# Side-chain changes in a minibinder against the phage regulator AlpA

The target was the phage transcriptional regulator AlpA from Ktedonobacter.

Target sequence: MSRTNRKVVTQEQPSVSYLTAPQVAAKLGLSRSQIYAMVAERSIPHYKIGGSIRFNPIEIDAWLSESQVPVAQ

Starting binder sequence: SIEDEVFEKISKAKSDEEVFNIIQELVGKMDKKELREFAEKFAKKLKEKGYTKEANELENRLKKEPDMSPEELFAAIIVAAQKVFLALQ

The two are predicted to dock like this:
């Protein structure tokens, strides 16, 4: 297909843009070192993609919800 | 050696971010094989300097995960460097 039938622009499905460690650091207001420490400790959800580490922002948000310290009532 | 230079610069660092920048500058362009070799030499340097716990943690990670990617190796090195930086405070 790929040869040259020029593909119709894939229309459809916007994919989630996965984040780099610096981008997660900025998103969370943490240092890059803190993000890499959590990767090394396996305390933050992440993916090994080739030679890189990437983060699904939906999973990061869910993980943050689990990390919430409840308000004292 | 590069591990000597890394240790010396970490010992003079004033912040967690400075430690990160030292590691990135000195080893950030290394490939997977080079990073693993550096991590092993850095662990040995840490033992020589009395940071045996930090060195053993890094060595154990290297043994346990023989297939770490370059970015995972970089992260393991960062963790070790941060622990040494905190111990120096």
């Amino acid at each position: 297909m790929s040869r040259t039938n020029r593909k119709v622009v894939t229309q459809e499905q916007p994919s989630v843009s996965y984040l780099t460690a610096p981008q997660v650091a900025a998103k969370l207001g943490l240092s890059r070192s803190q993000i890499y420490a959590m990767v090394a400790e396996r305390s933050i959800p992440h993916y090994k993609i080739g030679g890189s580490i990437r983060f699904n922002p939906i999973e990061i948000d869910a993980w943050l919800s689990e990390s919430q310290v409840p308000v004292a009532q | 050696s590069i591990e000597d230079e890394v240790f010396e610069k970490i010992s003079k660092a004033k912040s967690d971010e400075e430690v990160f920048n030292i590691i990135q500058e000195l080893v950030g362009k290394m490939d997977k094989k080079e990073l693993r070799e550096f991590a092993e030499k850095f662990a040995k340097k840490l033992k020589e300097k009395g940071y045996t716990k930090e060195a053993n943690e890094l060595e154990n990670r290297l043994k346990k995960e023989p297939d770490m990617s370059p970015e995972e190796l970089f992260a393991a090195i960062i963790v070790a460097a941060q622990k040494v930086f905190l111990a120096l405070q």

All structures and binding outcomes described here were predicted computationally, not measured.

## Step 1: I78M

Binder residue I78, in helix 5, packed against the target's S33. With methionine there, the design ranked lower, and the starting sequence remained the baseline. No reliable complex was predicted. Methionine is longer and more flexible than isoleucine, and may have fitted this spot less snugly.

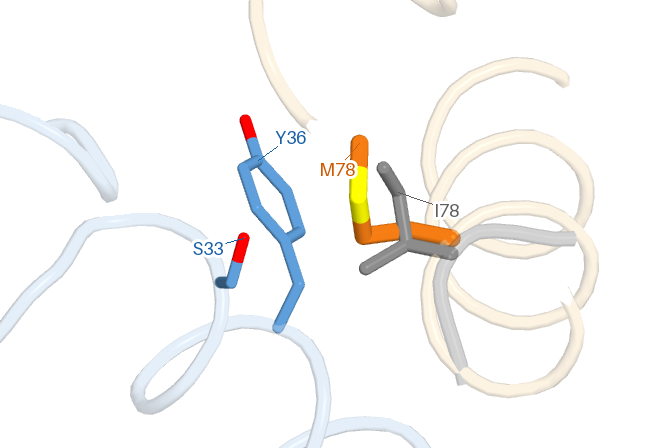
I78M near target S33 and Y36, with the old side chain gray, the new one orange and target residues blue. Each close-up shows one of several predicted models, with close polar atoms joined by dashes; the text follows the consensus of the predictions, so the two can differ.

## Step 2: K29S

The binder's K29 lay in a loop and had no lasting contact with the target. Serine left the ranking about the same and was not kept. It too stayed clear of the target, which probably explains why losing the charge mattered little.

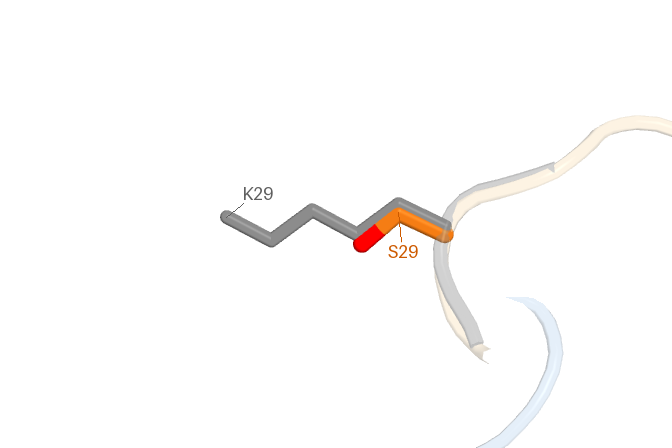
K29S, with the old binder laid onto the new pose and no target residue close enough to draw.

## Step 3: F20Y

F20, in binder helix 2, rested against target R32, S33 and Y36. The change to tyrosine was computed to be neutral, so the baseline stood. Y20 lost S33 but held R32 and Y36, suggesting that the shared aromatic ring did the useful packing.

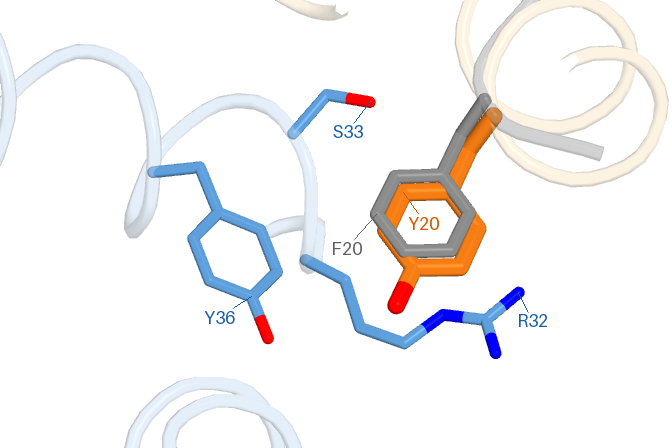
F20Y beside target R32, S33 and Y36.

## Step 4: F20S, D67E, P70N and E71V

Along with F20, this step replaced the binder's D67, whose backbone hydrogen-bonded to target K48, and P70, which touched target G51. Binder E71 had packed against target Y36, S52 and I53, hydrogen-bonding to Y36 and the I53 backbone.

The combination ranked far lower and was discarded. Its placement was uncertain. Removing the ring at position 20 was a plausible cause, though no change could be singled out.

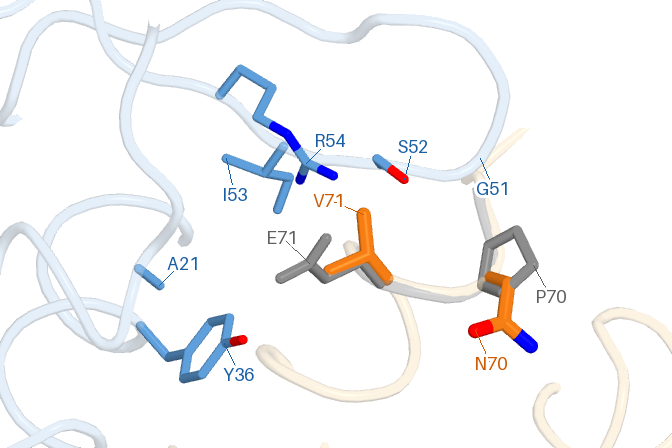
E71V and P70N on the earlier pose, near target Y36, G51, S52 and I53.

## Step 5: E17Q, R61I, F74Y and Q82F

Binder E17 grazed target S31, while R61, in helix 4, lay against target A40 and hydrogen-bonded to its backbone. In helix 5, F74 and Q82 met target Y36 and S33, respectively.

These changes were expected to reduce affinity greatly and were dropped. No dependable binding mode emerged. Isoleucine cannot supply arginine's side-chain hydrogen bond, but that was only one possible cost.

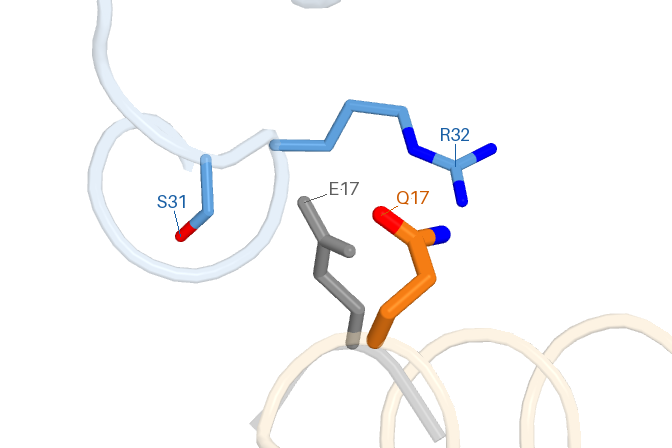
E17Q on the earlier pose, near target S31 and R32.

## Step 6: D16N, E71D, I78M and Q82L

The binder's D16, in helix 2, hydrogen-bonded to target S31. E71 bridged target Y36 and I53, and both I78 and Q82 touched target S33.

The set was computed to be strongly unfavorable and was rejected. The model could not place it with confidence. I78M had already ranked lower alone, and the other changes may have deepened the loss.

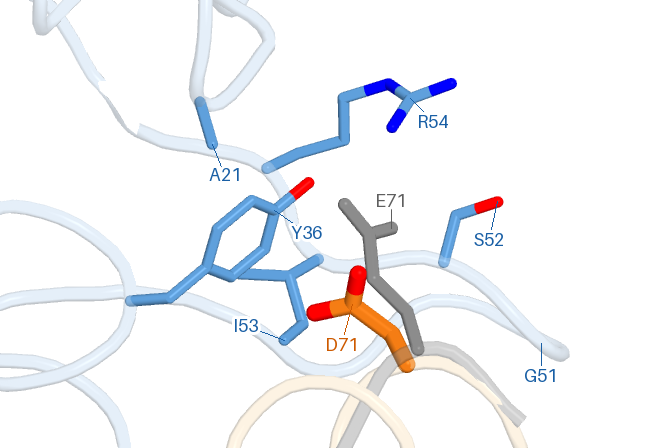
E71D on the earlier pose, near target Y36, S52 and I53.

## Step 7: E17S

Binder E17 only brushed the target's S31. The serine variant ranked lower, leaving the baseline in place. It gave no trustworthy complex, and so faint an original contact did not explain the decline.

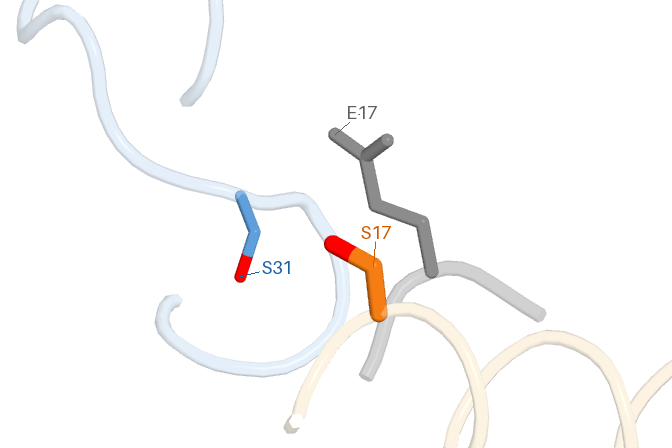
E17S near target S31.

## Step 8: D16E

This change lengthened the binder's acidic D16, which hydrogen-bonded to target S31. It was expected to enhance affinity and became the new baseline. E16 kept that bond while also packing against and hydrogen-bonding to target S33. The extra methylene probably supplied useful reach in this particular design.

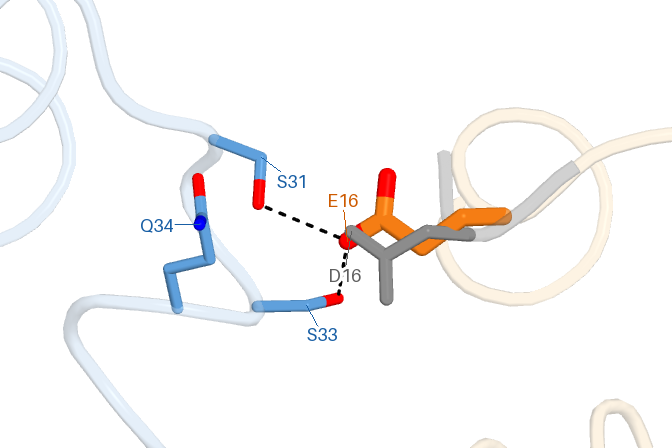
D16E beside target S31, S33 and Q34.

## Step 9: E17H, D67N, E71A and A75G

In the baseline, binder E17 skimmed target R32, and the D67 backbone bonded to target K48. Binder E71 and A75 both lay against target Y36.

The variant ranked far lower and went no further. Its docking was unresolved. Alanine and glycine would have offered less surface to Y36, and glycine may also have loosened helix 5.

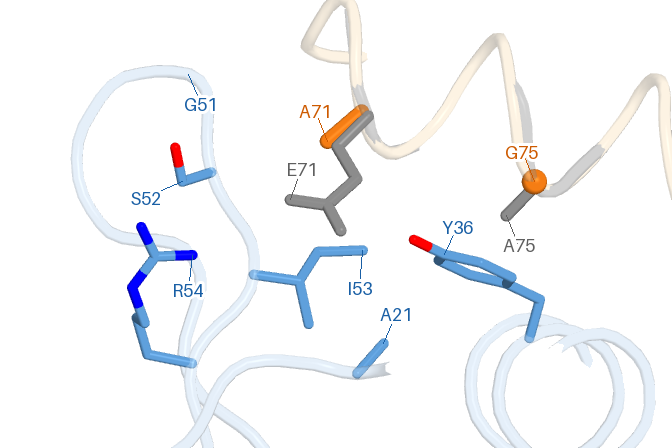
E71A and A75G on the earlier pose, near target Y36, S52 and I53.

## Step 10: F20R, E65G, E71N and V79L

Binder F20 and E71 both contacted target Y36, loop residue E65 formed a salt bridge with target R42, and V79, in helix 5, touched target A37.

A large drop in affinity was predicted, so the baseline was retained. No convincing complex formed in the model. Glycine could not keep the salt bridge, and arginine beside target R32 may have been repelled, but these effects were not separable.

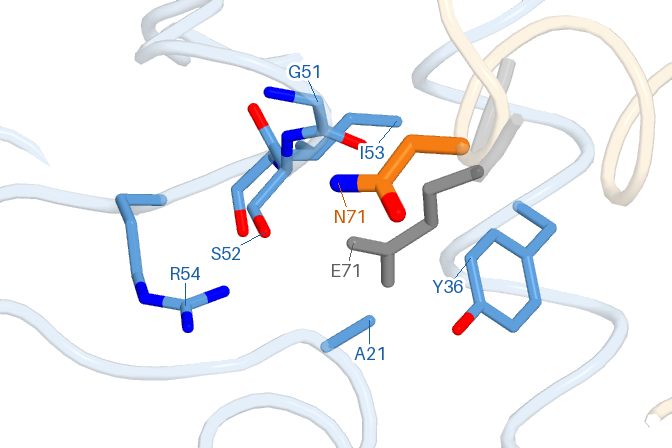
E71N on the earlier pose, near target Y36, S52 and I53.

## Step 11: E25S, K29S, V79L and Q82L

Binder E25 and K29 had no persistent target partners. V79 touched target A37, and Q82 packed against and hydrogen-bonded to target S33.

Together the changes were computed to be favorable, and all were carried forward. L79 spread across target A37, A40 and E41, while L82 kept the S33 packing without the hydrogen bond. Neither serine engaged the target. Elsewhere, binder E16 shifted its packing to target Q34, E17 settled against S31, and P70 left G51. Broader nonpolar coverage of the target helix was a likely benefit, although neither leucine was tested alone.

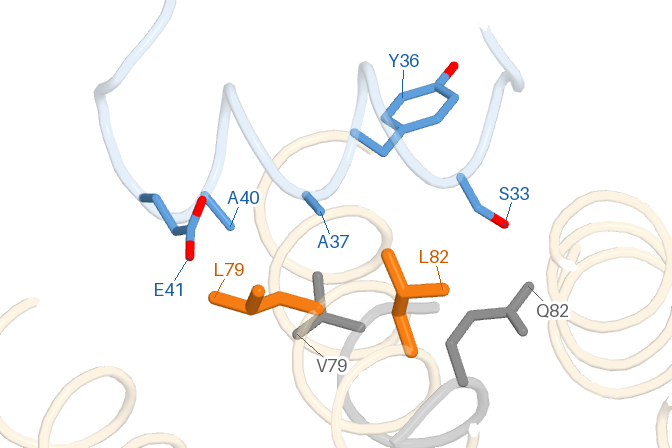
V79L and Q82L beside target S33, A37, A40 and E41.

## Step 12: E71I

Binder E71 packed against target Y36 and I53 and hydrogen-bonded to both. With isoleucine, the design ranked about level with the baseline and was not adopted.

I71 retained only the I53 packing. The binder's D67 and S69 lost their contacts with target K48 and G51, while A75 gained target A40 and L82 gained Q34. Added nonpolar contact may have offset the missing hydrogen bonds.

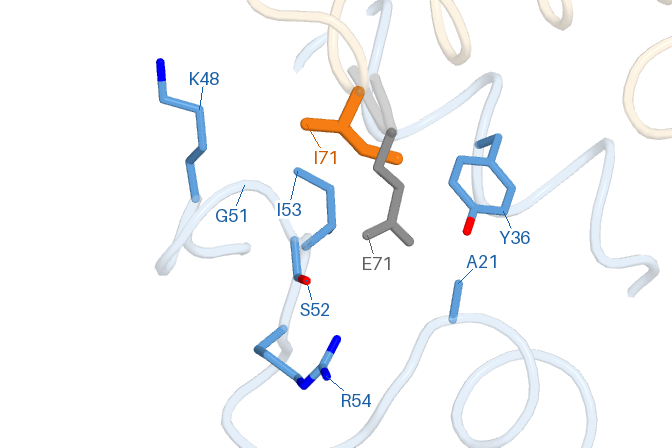
E71I near target Y36, K48, G51 and I53.

## Step 13: F20Q

The binder's F20 now lay against target R32 and Y36, with its backbone hydrogen-bonded to S33. Glutamine was expected to reduce affinity sharply and was rejected. No reliable arrangement was found. A flexible amide was probably a poor substitute for a broad, flat ring.

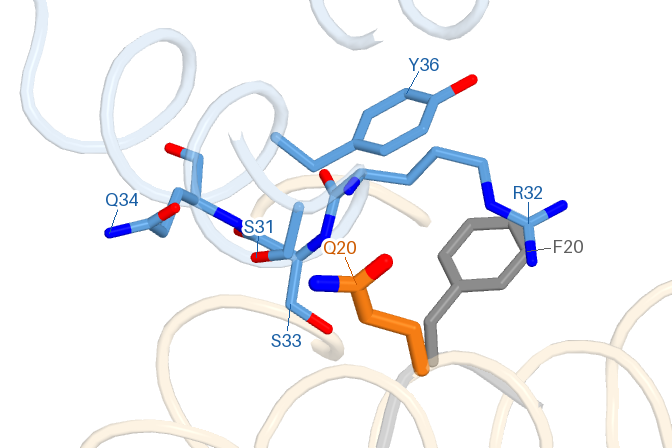
F20Q on the earlier pose, near target R32, S33 and Y36.

## Step 14: F20N

Asparagine next replaced the same binder ring, which contacted target R32 and Y36. This design ranked far lower, and F20 stayed. N20 preserved the R32 contact and the backbone bond to S33 but no longer reached Y36, pointing to the lost aromatic packing as a likely cause.

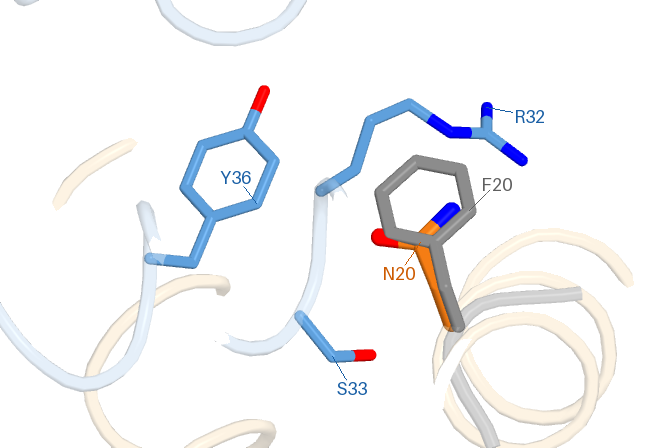
F20N beside target R32, S33 and Y36.

## Step 15: F20L, N21G, S69N and E71I

Besides F20 and E71, both partners of target Y36, this step altered binder N21, which hydrogen-bonded to target R32, and S69, which lay against target G51 and bonded to its backbone.

The result was computed to be highly unfavorable, and the baseline held. The variant's position remained uncertain. Since E71I alone had been neutral, the loss probably involved the other changes, perhaps the missing ring or a glycine within helix 2.

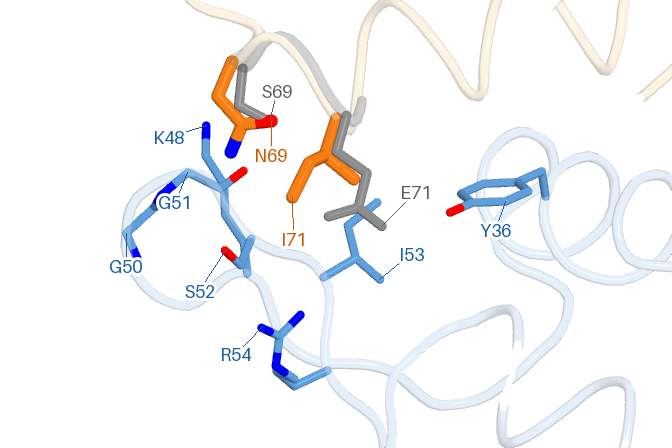
E71I and S69N on the earlier pose, near target Y36, K48, G51 and I53.

## Step 16: E16D, G28S, L79N and L82N

Binder E16 hydrogen-bonded to target S31 and, through its backbone, S33, and also touched Q34. G28 had no regular partner. L79 covered target A37, A40 and E41, and L82 met S33.

Predicted affinity was essentially unchanged, and the set was not kept. D16 bonded to S31 and packed against S33, while S28 stayed off the target. N79 preserved leucine's contacts and added a hydrogen bond to E41, and N82 hydrogen-bonded to S33. Binder K83 formed a salt bridge with target E41, but binder E57 also approached that like charge. Gains and losses may have balanced.

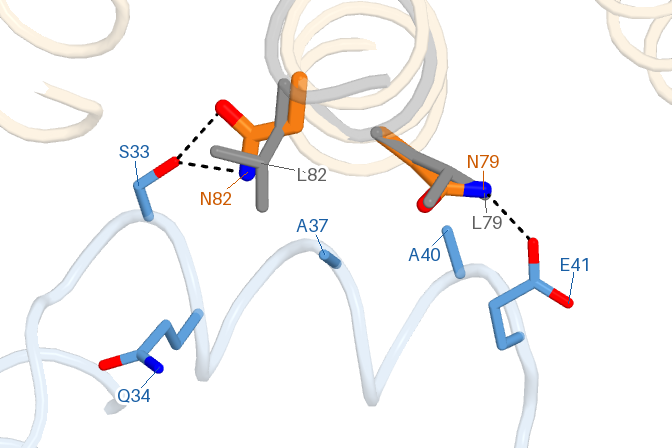
L79N and L82N beside target S33, A37, A40 and E41.

## Step 17: E16D

Here only binder E16, which contacted target S31, S33 and Q34, was shortened. The design ranked higher and became the baseline. D16 kept just the backbone hydrogen bond to S33, so its contacts did not account for the gain. Because this reversed step 8, the preferred length apparently depended on the rest of the binder.

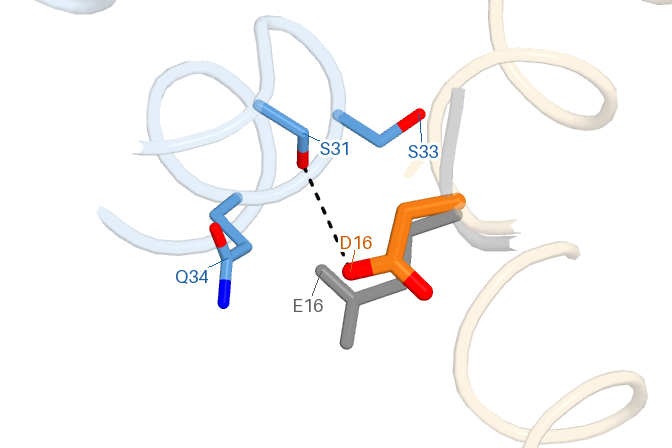
E16D beside target S31, S33 and Q34.

## Step 18: M68L

The binder's loop residue M68 lay at the edge of target K48. Leucine was computed to be neutral and was not retained. L68 was equally peripheral, consistent with a minor role, although binder R61 lost its packing against target A40.

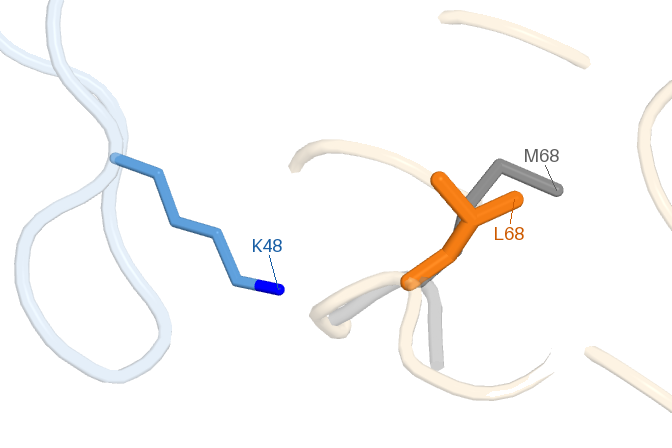
M68L near target K48.

## The final design and what the target favors

The best design came from step 17 and carried E25S, K29S, V79L and Q82L relative to the start. It ranked far higher than the starting binder, and its interface was predicted with confidence.

Final binder sequence: SIEDEVFEKISKAKSDEEVFNIIQSLVGSMDKKELREFAEKFAKKLKEKGYTKEANELENRLKKEPDMSPEELFAAIILAALKVFLALQ

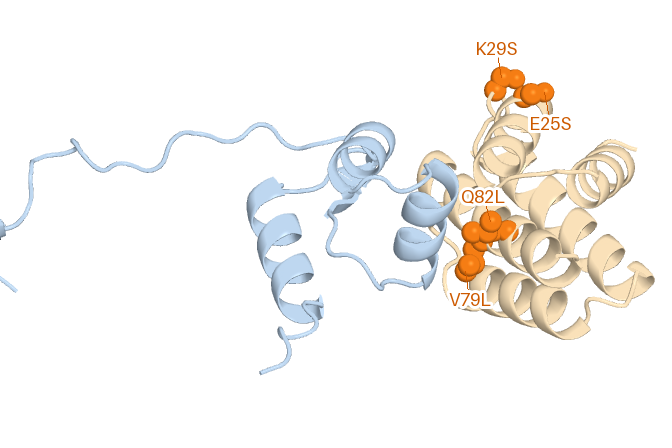
The final complex, with the target pale blue, the binder pale orange and side chains differing from the start shown as orange spheres.

The predictions favor an aromatic ring, phenylalanine or tyrosine, at binder position 20, against target R32 and Y36. Binder F74, A75 and I78 complete the packing around Y36. Leucines at 79 and 82 suit the target helix from S33 to E41, although asparagines were tolerated in one combination.

Near target S31 to S33, the predictions favor an acidic residue at binder position 16, its length depending on context, and glutamate at 17, which finally formed a salt bridge with R32. The final model also pairs binder E65 with target R42 and E72 with K48, and hydrogen-bonds N21 to R32 and R61 to the A40 backbone, though none of these was tested alone. Position 71, beside target I53, accepts glutamate or isoleucine.

The clearest changes to avoid are polar amides at position 20, methionine at 78 and serine at 17. Replacing several interface residues at once was also usually computed to be strongly unfavorable.